# Shaping a nanobody against a kinesin light chain

The starting design is a 122-residue nanobody aimed at a Pleosporales kinesin light chain, possibly just one domain of it. All structures and binding changes here are computed, and none has been measured in a lab.

Target sequence: MRALIWKCAITLFSDGRWKEAEDLFEQELQTRKRVLGDEHPHTLSSIGNLASTYGNQGRWKEAEELEVQVMEARKRVLGNEHPHTLTSIDNLA

Starting nanobody: QVQLVESGGGSVQAGGSLRLSCAASGSEISHLRVGWYRQAPGKQRELVAAILLSGRTFYADFVKGRFTISRDNAKNTVYLQMNSLKPEDTAVYYCKARDYRFGPDYRPDDYWGQGTQVTVSS

The predicted pose of the binder on its target:
């Protein structure tokens, strides 16, 4: 079920249907927040997917806000020197 | 396409100040994330400071409040104000811009300036 929703969102994204992909990625995000928690790695990954969707819609500041949220959550959960934290900082800068 | 020109480097004594400028052309600086990086001899290039589209700023831990990054959209320029300079700050300083209009799955081009030398003597 969840893998199918993700595949549909990726297909829409690849076809340039950013708004429709956004709706599916947002559903994925809300579900993962409820089931896994706000700072779970998979929840953070869903935020990244949504950020990419916003970026391609020209909503660059909204995408940036989500990227900052991921980076800050990784700092709290994994520490400042963790490879995933460093990757988030690198993607932002 | 995007071109970056750094200026403002030079030699100063420890405790001194310098202001680096990164003038952009080929795109408006307001559409770009801009970062300052530095590379000392024999070391890897490292992030010093960045300014995001929103104007939010980030600094490496070693900056410890001594440097300030800022953006002037009218001049299409990003600045790095460097105060309380130490010999350890000696490096070539580069500005980097990334076009944010492409998402993480796209491979955006990074645009680098040629660098400006900062030398801090004891």
């Amino acid at each position: 079920m969840r893998a199918l929703i993700w595949k549909c969102a990726i297909t829409l994204f690849s076809d340039g249907r950013w708004k429709e992909a956004e709706d599916l990625f947002e559903q994925e995000l809300q579900t993962r927040k409820r089931v896994l928690g706000d700072e779970h790695p998979h929840t953070l990954s869903s935020i990244g997917n949504l950020a990419s969707t916003y970026g391609n819609q020209g909503r660059w500041k909204e995408a940036e806000e989500l990227e900052v949220q991921v980076m800050e959550a990784r700092k709290r959960v994994l520490g400042n020197e963790h490879p995933h934290t460093l990757t988030s900082i690198d993607n932002l800068a | 396409q995007v071109q970056l020109v750094e200026s403002g480097g030079g030699s100063v004594q420890a405790g001194g100040s310098l202001r680096l400028s990164c003038a952009a052309s080929g795109s408006e600086i307001s559409h770009l994330r801009v970062g300052w990086y530095r590379q000392a001899p024999g070391k890897q290039r490292e992030l010093v400071a960045a300014i995001l589209l929103s104007g939010r700023t980030f600094y490496a831990d070693f900056v410890k409040g001594r440097f300030t990054i800022s953006r002037d959209n009218a001049k299409n320029t990003v600045y790095l104000q460097m105060n309380s300079l130490k010999p350890e700050d000696t490096a070539v300083y580069y500005c980097k811009a990334r076009d944010y209009r492409f998402g993480p799955d796209y491979r955006p081009d990074d645009y680098w300036g040629q660098g400006t030398q900062v030398t801090v003597s004891s």

Numbering runs sequentially along each chain, not by an antibody scheme. The nanobody sits on a mostly helical surface. Its Arg33, in CDR1, forms salt bridges with the target's Glu64 and Glu67. CDR2 covers the target's Glu64, Val68, Met71 and Leu92, with the binder's Arg56 reaching Glu72, while CDR3 touches the target's Trp60 and Ala93.

Each step mutates the nanobody and compares it with the baseline, the best design so far.

## Step 1: F58L

Phe58, in CDR2, rests on the target's Val68, Met71 and Leu92. What does a smaller hydrophobic side chain do here?

Prediction: A large gain, making this the baseline. Leu58 touches only Met71, but the binder's Tyr100 now hydrogen-bonds to the target's Asn91 backbone, and Tyr106 reaches the target's Asn56 and Ala63. Losing the ring may let CDR3 settle closer.

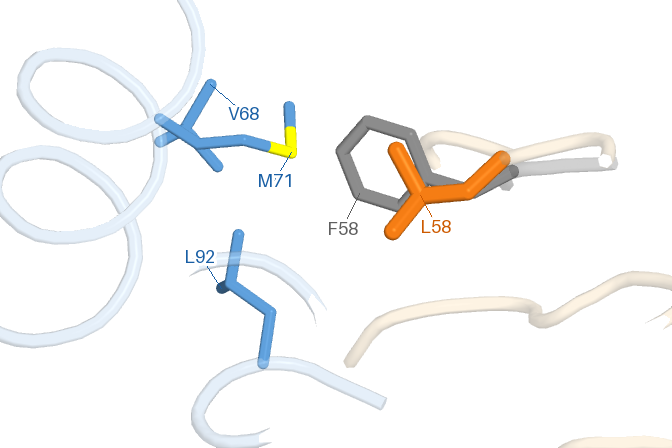
F58L beside the target's Val68, Met71 and Leu92, with the old side chain gray, the new one orange and target residues blue. Each close-up shows one of several predicted models, with close polar atoms joined by dashes; the description keeps to bonds found in a majority of the models.

## Step 2: L58V/Y106N

Leu58 contacts the target's Met71. Tyr106, in CDR3, lies against the target's Gly55, Asn56 and Ala63, hydrogen-bonding to Asn56 through its backbone and also to Glu67. Can both be shortened?

Prediction: Binding is much weaker, with no reliable pose, so the baseline stays. Both replacements probably lack reach, though their effects cannot be separated.

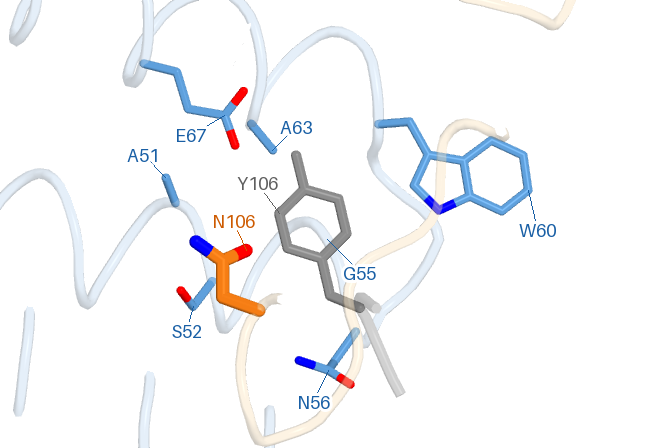
Y106N laid onto the earlier pose, near target residues including Gly55, Asn56, Ala63 and Glu67.

## Step 3: Y106I

Tyr106 offers the target's Gly55 and Ala63 a flat ring, and Glu67 a hydrogen bond. Can isoleucine stand in?

Prediction: A loss, and the mutation is dropped. Ile106 makes no lasting contact, suggesting that hydrophobicity alone cannot replace tyrosine's shape and hydroxyl.

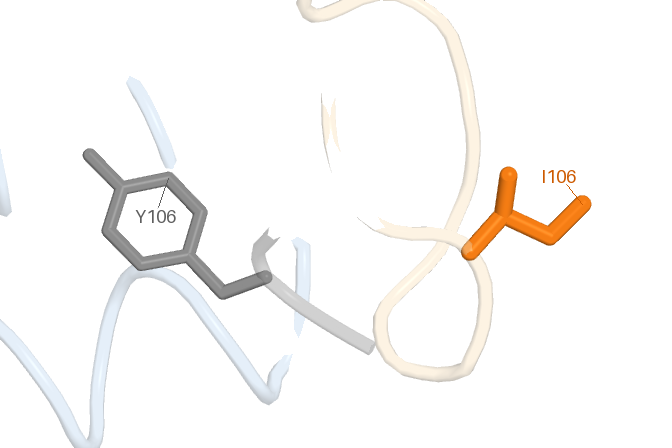
Y106I with the old binder laid onto the new pose, and no target residue close enough to draw.

## Step 4: K96F

Lys96, in CDR3, hydrogen-bonds to the backbone of the target's Ala93. How does an aromatic ring fare there?

Prediction: The loss is large, leaving no dependable pose, and Lys96 stays. Phenylalanine cannot donate that bond and may crowd the site.

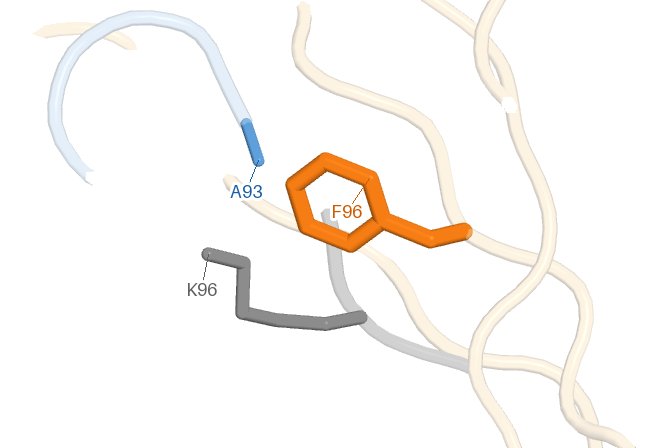
K96F next to the target's Ala93.

## Step 5: R33I/A50V

Besides its salt bridges, Arg33 hydrogen-bonds to the target's Asn91 and Leu92 backbone. Ala50, in CDR2, sits against the target's Ala93. What if both become branched and hydrophobic?

Prediction: Much weaker binding and an uncertain pose rule out the pair. Removing arginine's polar network is a likely cause, but valine's bulk could contribute.

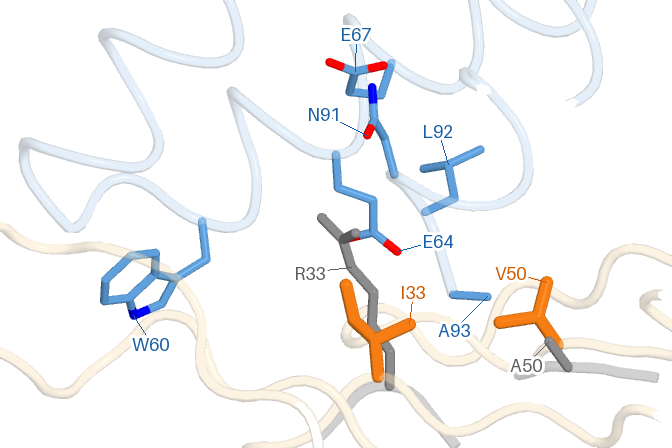
R33I/A50V among target residues including Glu64, Glu67, Asn91, Leu92 and Ala93.

## Step 6: R98K/D105G

In CDR3, Arg98 hydrogen-bonds to the backbone of the target's Asp90, Asn91 and Ala93, while Asp105 grazes the target's Trp18 and Asn56. What follows from lysine and glycine?

Prediction: Binding is essentially unchanged, and the baseline stands. Lys98 only brushes Ala93 and Gly105 only Asn56. The binder's Tyr100 and Tyr106 lose contacts, but new ones from Phe102, Pro104 and Pro108 to the target's Trp60 and Gln57 may compensate.

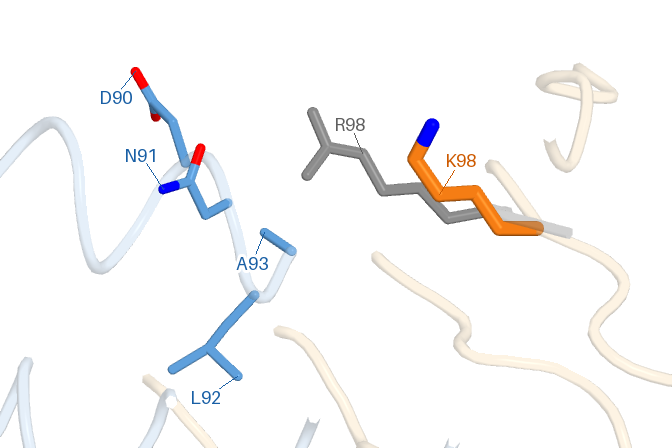
R98K beside the target's Asp90, Asn91, Leu92 and Ala93.

## Step 7: P104S

Pro104, in CDR3, skims the target's Trp18 and Asn56. What does a more flexible residue do?

Prediction: Binding weakens, so proline stays. Ser104 skims the same residues, but the binder's Tyr106 leaves the target's Ala63. Proline may help hold the loop in shape.

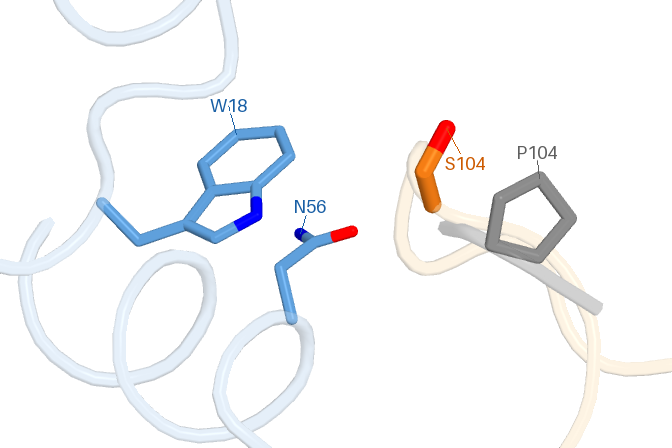
P104S near the target's Trp18 and Asn56.

## Step 8: L53I/Y106L

Leu53, in CDR2, leans on the target's Trp60 and Glu64, and Tyr106 spans the target's Gly55 to Glu67 patch. How do isoleucine and leucine compare?

Prediction: A loss, and neither is kept. Ile53 retains Trp60 and a backbone bond to Glu64 but no longer packs against the latter. Leu106 moves to the target's Ile10 and Phe13, and the binder's Tyr100 loses its hydrogen bond. The new contacts apparently do not repay those lost.

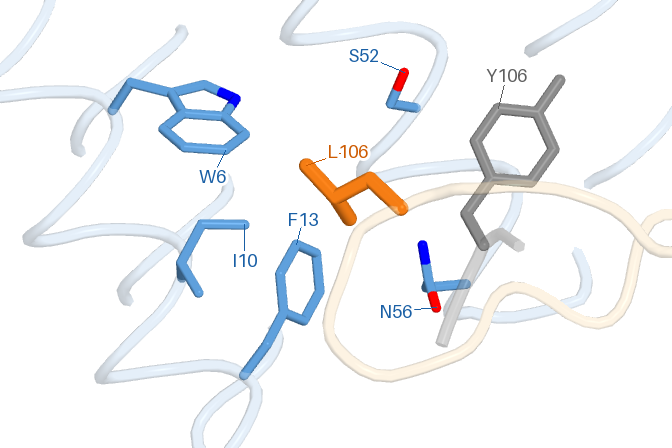
Y106L with the old binder laid onto the new pose, near the target's Trp6, Ile10, Phe13, Ser52 and Asn56.

## Step 9: A50P/Y106T

Ala50 touches the target's Ala93, and Tyr106 bonds to the target's Asn56 and Glu67. What do proline and threonine bring?

Prediction: A large loss without a credible pose leaves the baseline in place. Proline may distort the strand, and threonine's hydroxyl has far less reach than tyrosine's. Either could be responsible.

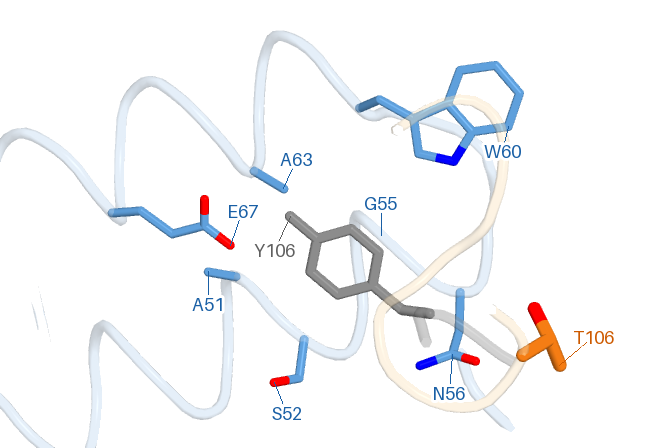
Y106T laid onto the earlier pose, near target residues including Gly55, Asn56, Ala63 and Glu67.

## Step 10: G103A/D105Y

In CDR3, Gly103 has no regular contact, and Asp105 lies at the edge of the target's Trp18 and Asn56. What happens when both grow?

Prediction: Binding is stronger, and the pair joins the baseline. Tyr105 rests on Trp18, hydrogen-bonds to the target's Ser14 backbone, and bonds to Asn56 through its own backbone. Aromatic packing plausibly helps, although Ala103, still without contacts, might stiffen the loop.

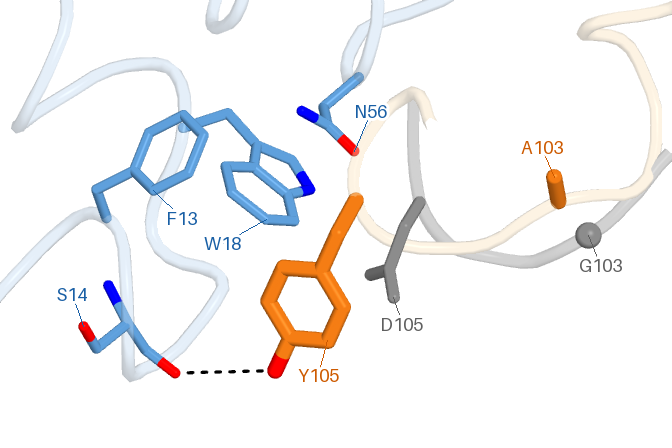
G103A/D105Y with the target's Phe13, Ser14, Trp18 and Asn56.

## Step 11: P108I

Pro108, in CDR3, has no persistent contact with the target. How does isoleucine fare in its place?

Prediction: A loss, so the baseline holds. Ile108 finds no partner either. The binder's Tyr105 gains packing on the target's Asn56, but Leu58, Asp61 and Tyr106 lose contacts with the target's Leu92, Asn80 and Gly55, respectively. The effect is probably indirect, through loop shape.

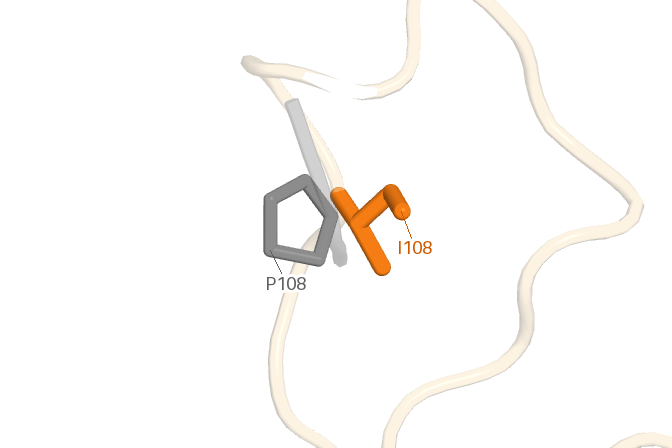
P108I, with no target residue near enough to draw.

## Step 12: L52F/R101F

Leu52, in CDR2, fits against the target's Glu64 and Leu92. Arg101, in CDR3, lies on the target's Trp60. What do two phenylalanines do?

Prediction: Binding is far weaker, no clear pose emerges, and both are discarded. A ring may overfill position 52, or Trp60 may prefer a cationic neighbor.

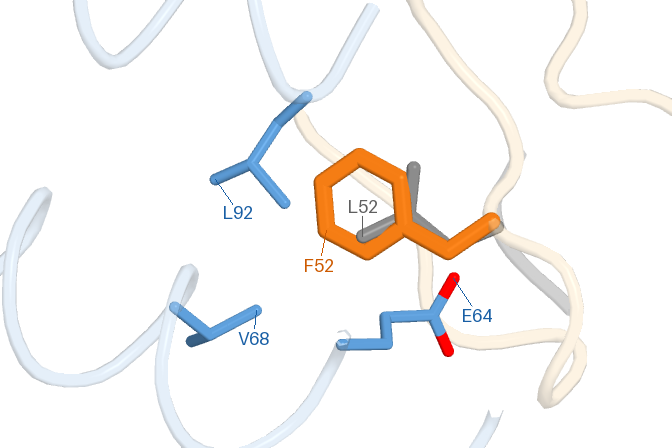
L52F beside the target's Glu64, Val68 and Leu92.

## Step 13: R33V/L52A

Arg33 and Leu52 both contact the target's Glu64 and Leu92, and Arg33 also pairs with Glu67. What if both shrink?

Prediction: The result is a large loss with no trustworthy pose, and the baseline is retained. The pair probably strips both charge pairing and packing from the center of the interface.

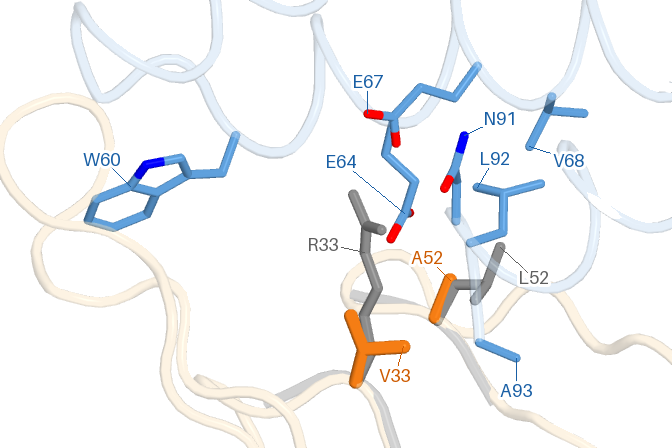
R33V/L52A laid onto the earlier pose, near target residues including Glu64, Glu67, Asn91 and Leu92.

## Step 14: Y100F

Tyr100, in CDR3, hydrogen-bonds to the target's Asn91 backbone. Does its hydroxyl matter?

Prediction: Binding stays about level, and the baseline keeps tyrosine. Phe100 lies against the target's Trp60, so ring packing seems able to substitute for the bond.

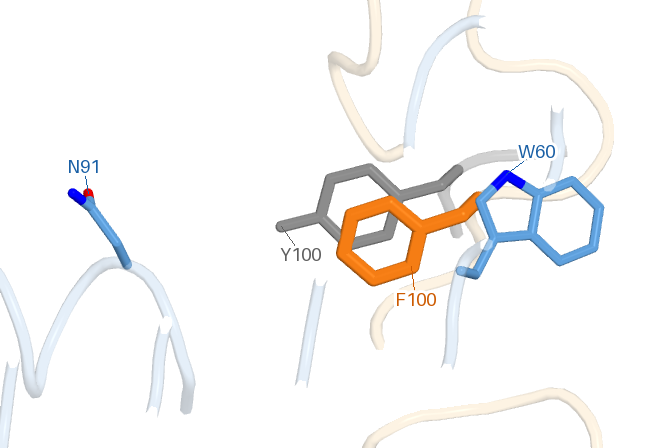
Y100F with the target's Trp60 and Asn91.

## Step 15: Y100W/R101V

Tyr100 bonds to the target's Asn91, and Arg101 covers the target's Trp60. What comes of enlarging one and shortening the other?

Prediction: A large loss, and the pair is set aside. The pose shifts, with Trp100 on the target's Gly55 and Trp60, and Val101 just reaching Asn56. The binder's Arg33 loses its Glu64 salt bridge and Leu92 packing, and Leu53 stops packing on Glu64. Either mutation could drive this displacement.

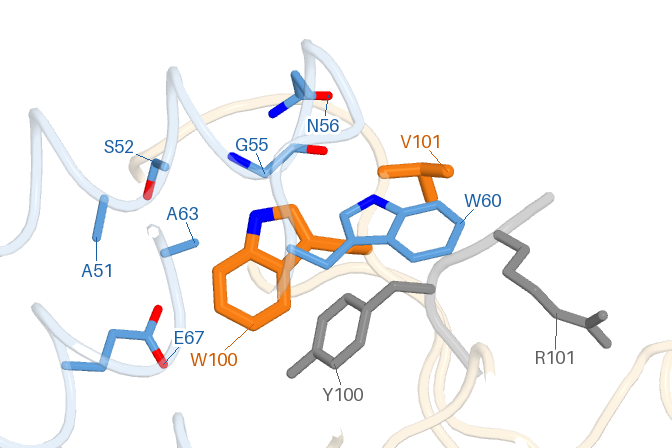
Y100W/R101V near target residues including Gly55, Asn56 and Trp60.

## Step 16: K96Y/Y105E

Lys96 bonds to the target's Ala93, while Tyr105 engages the target's Ser14, Trp18 and Asn56. How do tyrosine and glutamate fare?

Prediction: Binding falls sharply and the pose is unresolved, so neither carries forward. A ring at 96 echoes step 4, and glutamate probably suits Trp18 poorly, but the blame cannot be divided.

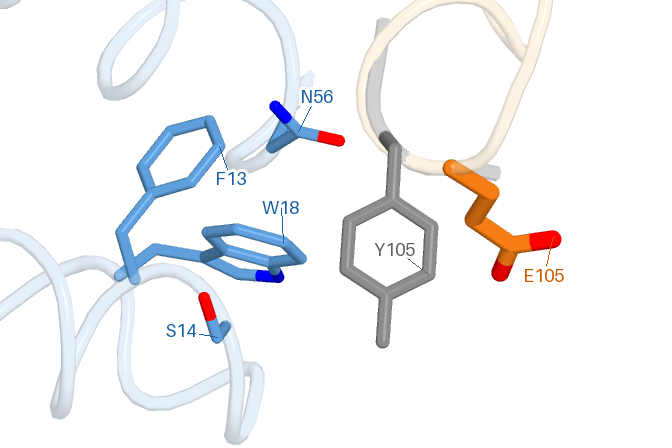
Y105E laid onto the earlier pose, beside the target's Phe13, Ser14, Trp18 and Asn56.

## Step 17: I29V/R98K

Ile29, in CDR1, makes no stable contact. Arg98 rests on the target's Ala93 and bonds to the Asp90, Asn91 and Ala93 backbone. What do two conservative swaps do?

Prediction: A gain, and both enter the baseline. Val29 stays off the target, and Lys98 keeps only the Ala93 packing. The binder's Tyr105 adds packing on the target's Ser14, while Leu58 leaves the target's Leu92. These contacts do not readily explain the gain, and neither mutation is tested alone.

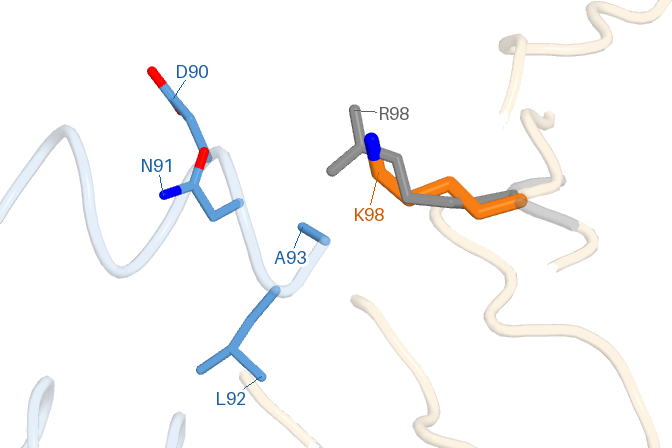
R98K with the target's Asp90, Asn91, Leu92 and Ala93.

## The resulting design

The best design carries I29V/F58L/R98K/G103A/D105Y. Its predicted binding is much stronger than the starting design's, and its modelled interface is moderately confident.

Final nanobody: QVQLVESGGGSVQAGGSLRLSCAASGSEVSHLRVGWYRQAPGKQRELVAAILLSGRTLYADFVKGRFTISRDNAKNTVYLQMNSLKPEDTAVYYCKAKDYRFAPYYRPDDYWGQGTQVTVSS

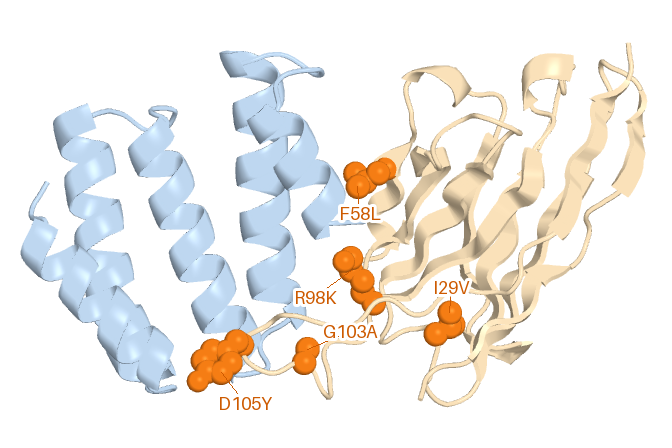
The whole final complex, with the target pale blue, the binder pale orange and side chains that differ from the start as orange spheres.

## What this target wants from a binder

At the center, the predictions favor Arg33 against the target's Glu64, Glu67 and Asn91–Leu92 backbone, with leucines at binder positions 52 and 53 and a small Ala50. That support comes from contacts and paired mutations. The binder's Ser54 and Arg56, never varied, supply polar partners for the target's Glu64 and Glu72. Single mutations favor leucine over phenylalanine at 58, by the target's Met71, and lysine over phenylalanine at 96, by its Ala93.

In CDR3, the predictions favor Tyr106 across the target's Gly55, Ala63 and Glu67, and Tyr105, introduced with Ala103, against its Phe13, Ser14 and Trp18. Beside the target's Trp60, they favor keeping Arg101 and accept tyrosine or phenylalanine at 100.

The computed losses argue against replacing the binder's Pro104 or Pro108, putting rings at 96, removing the charge at 33, or trading Tyr106 for a smaller side chain.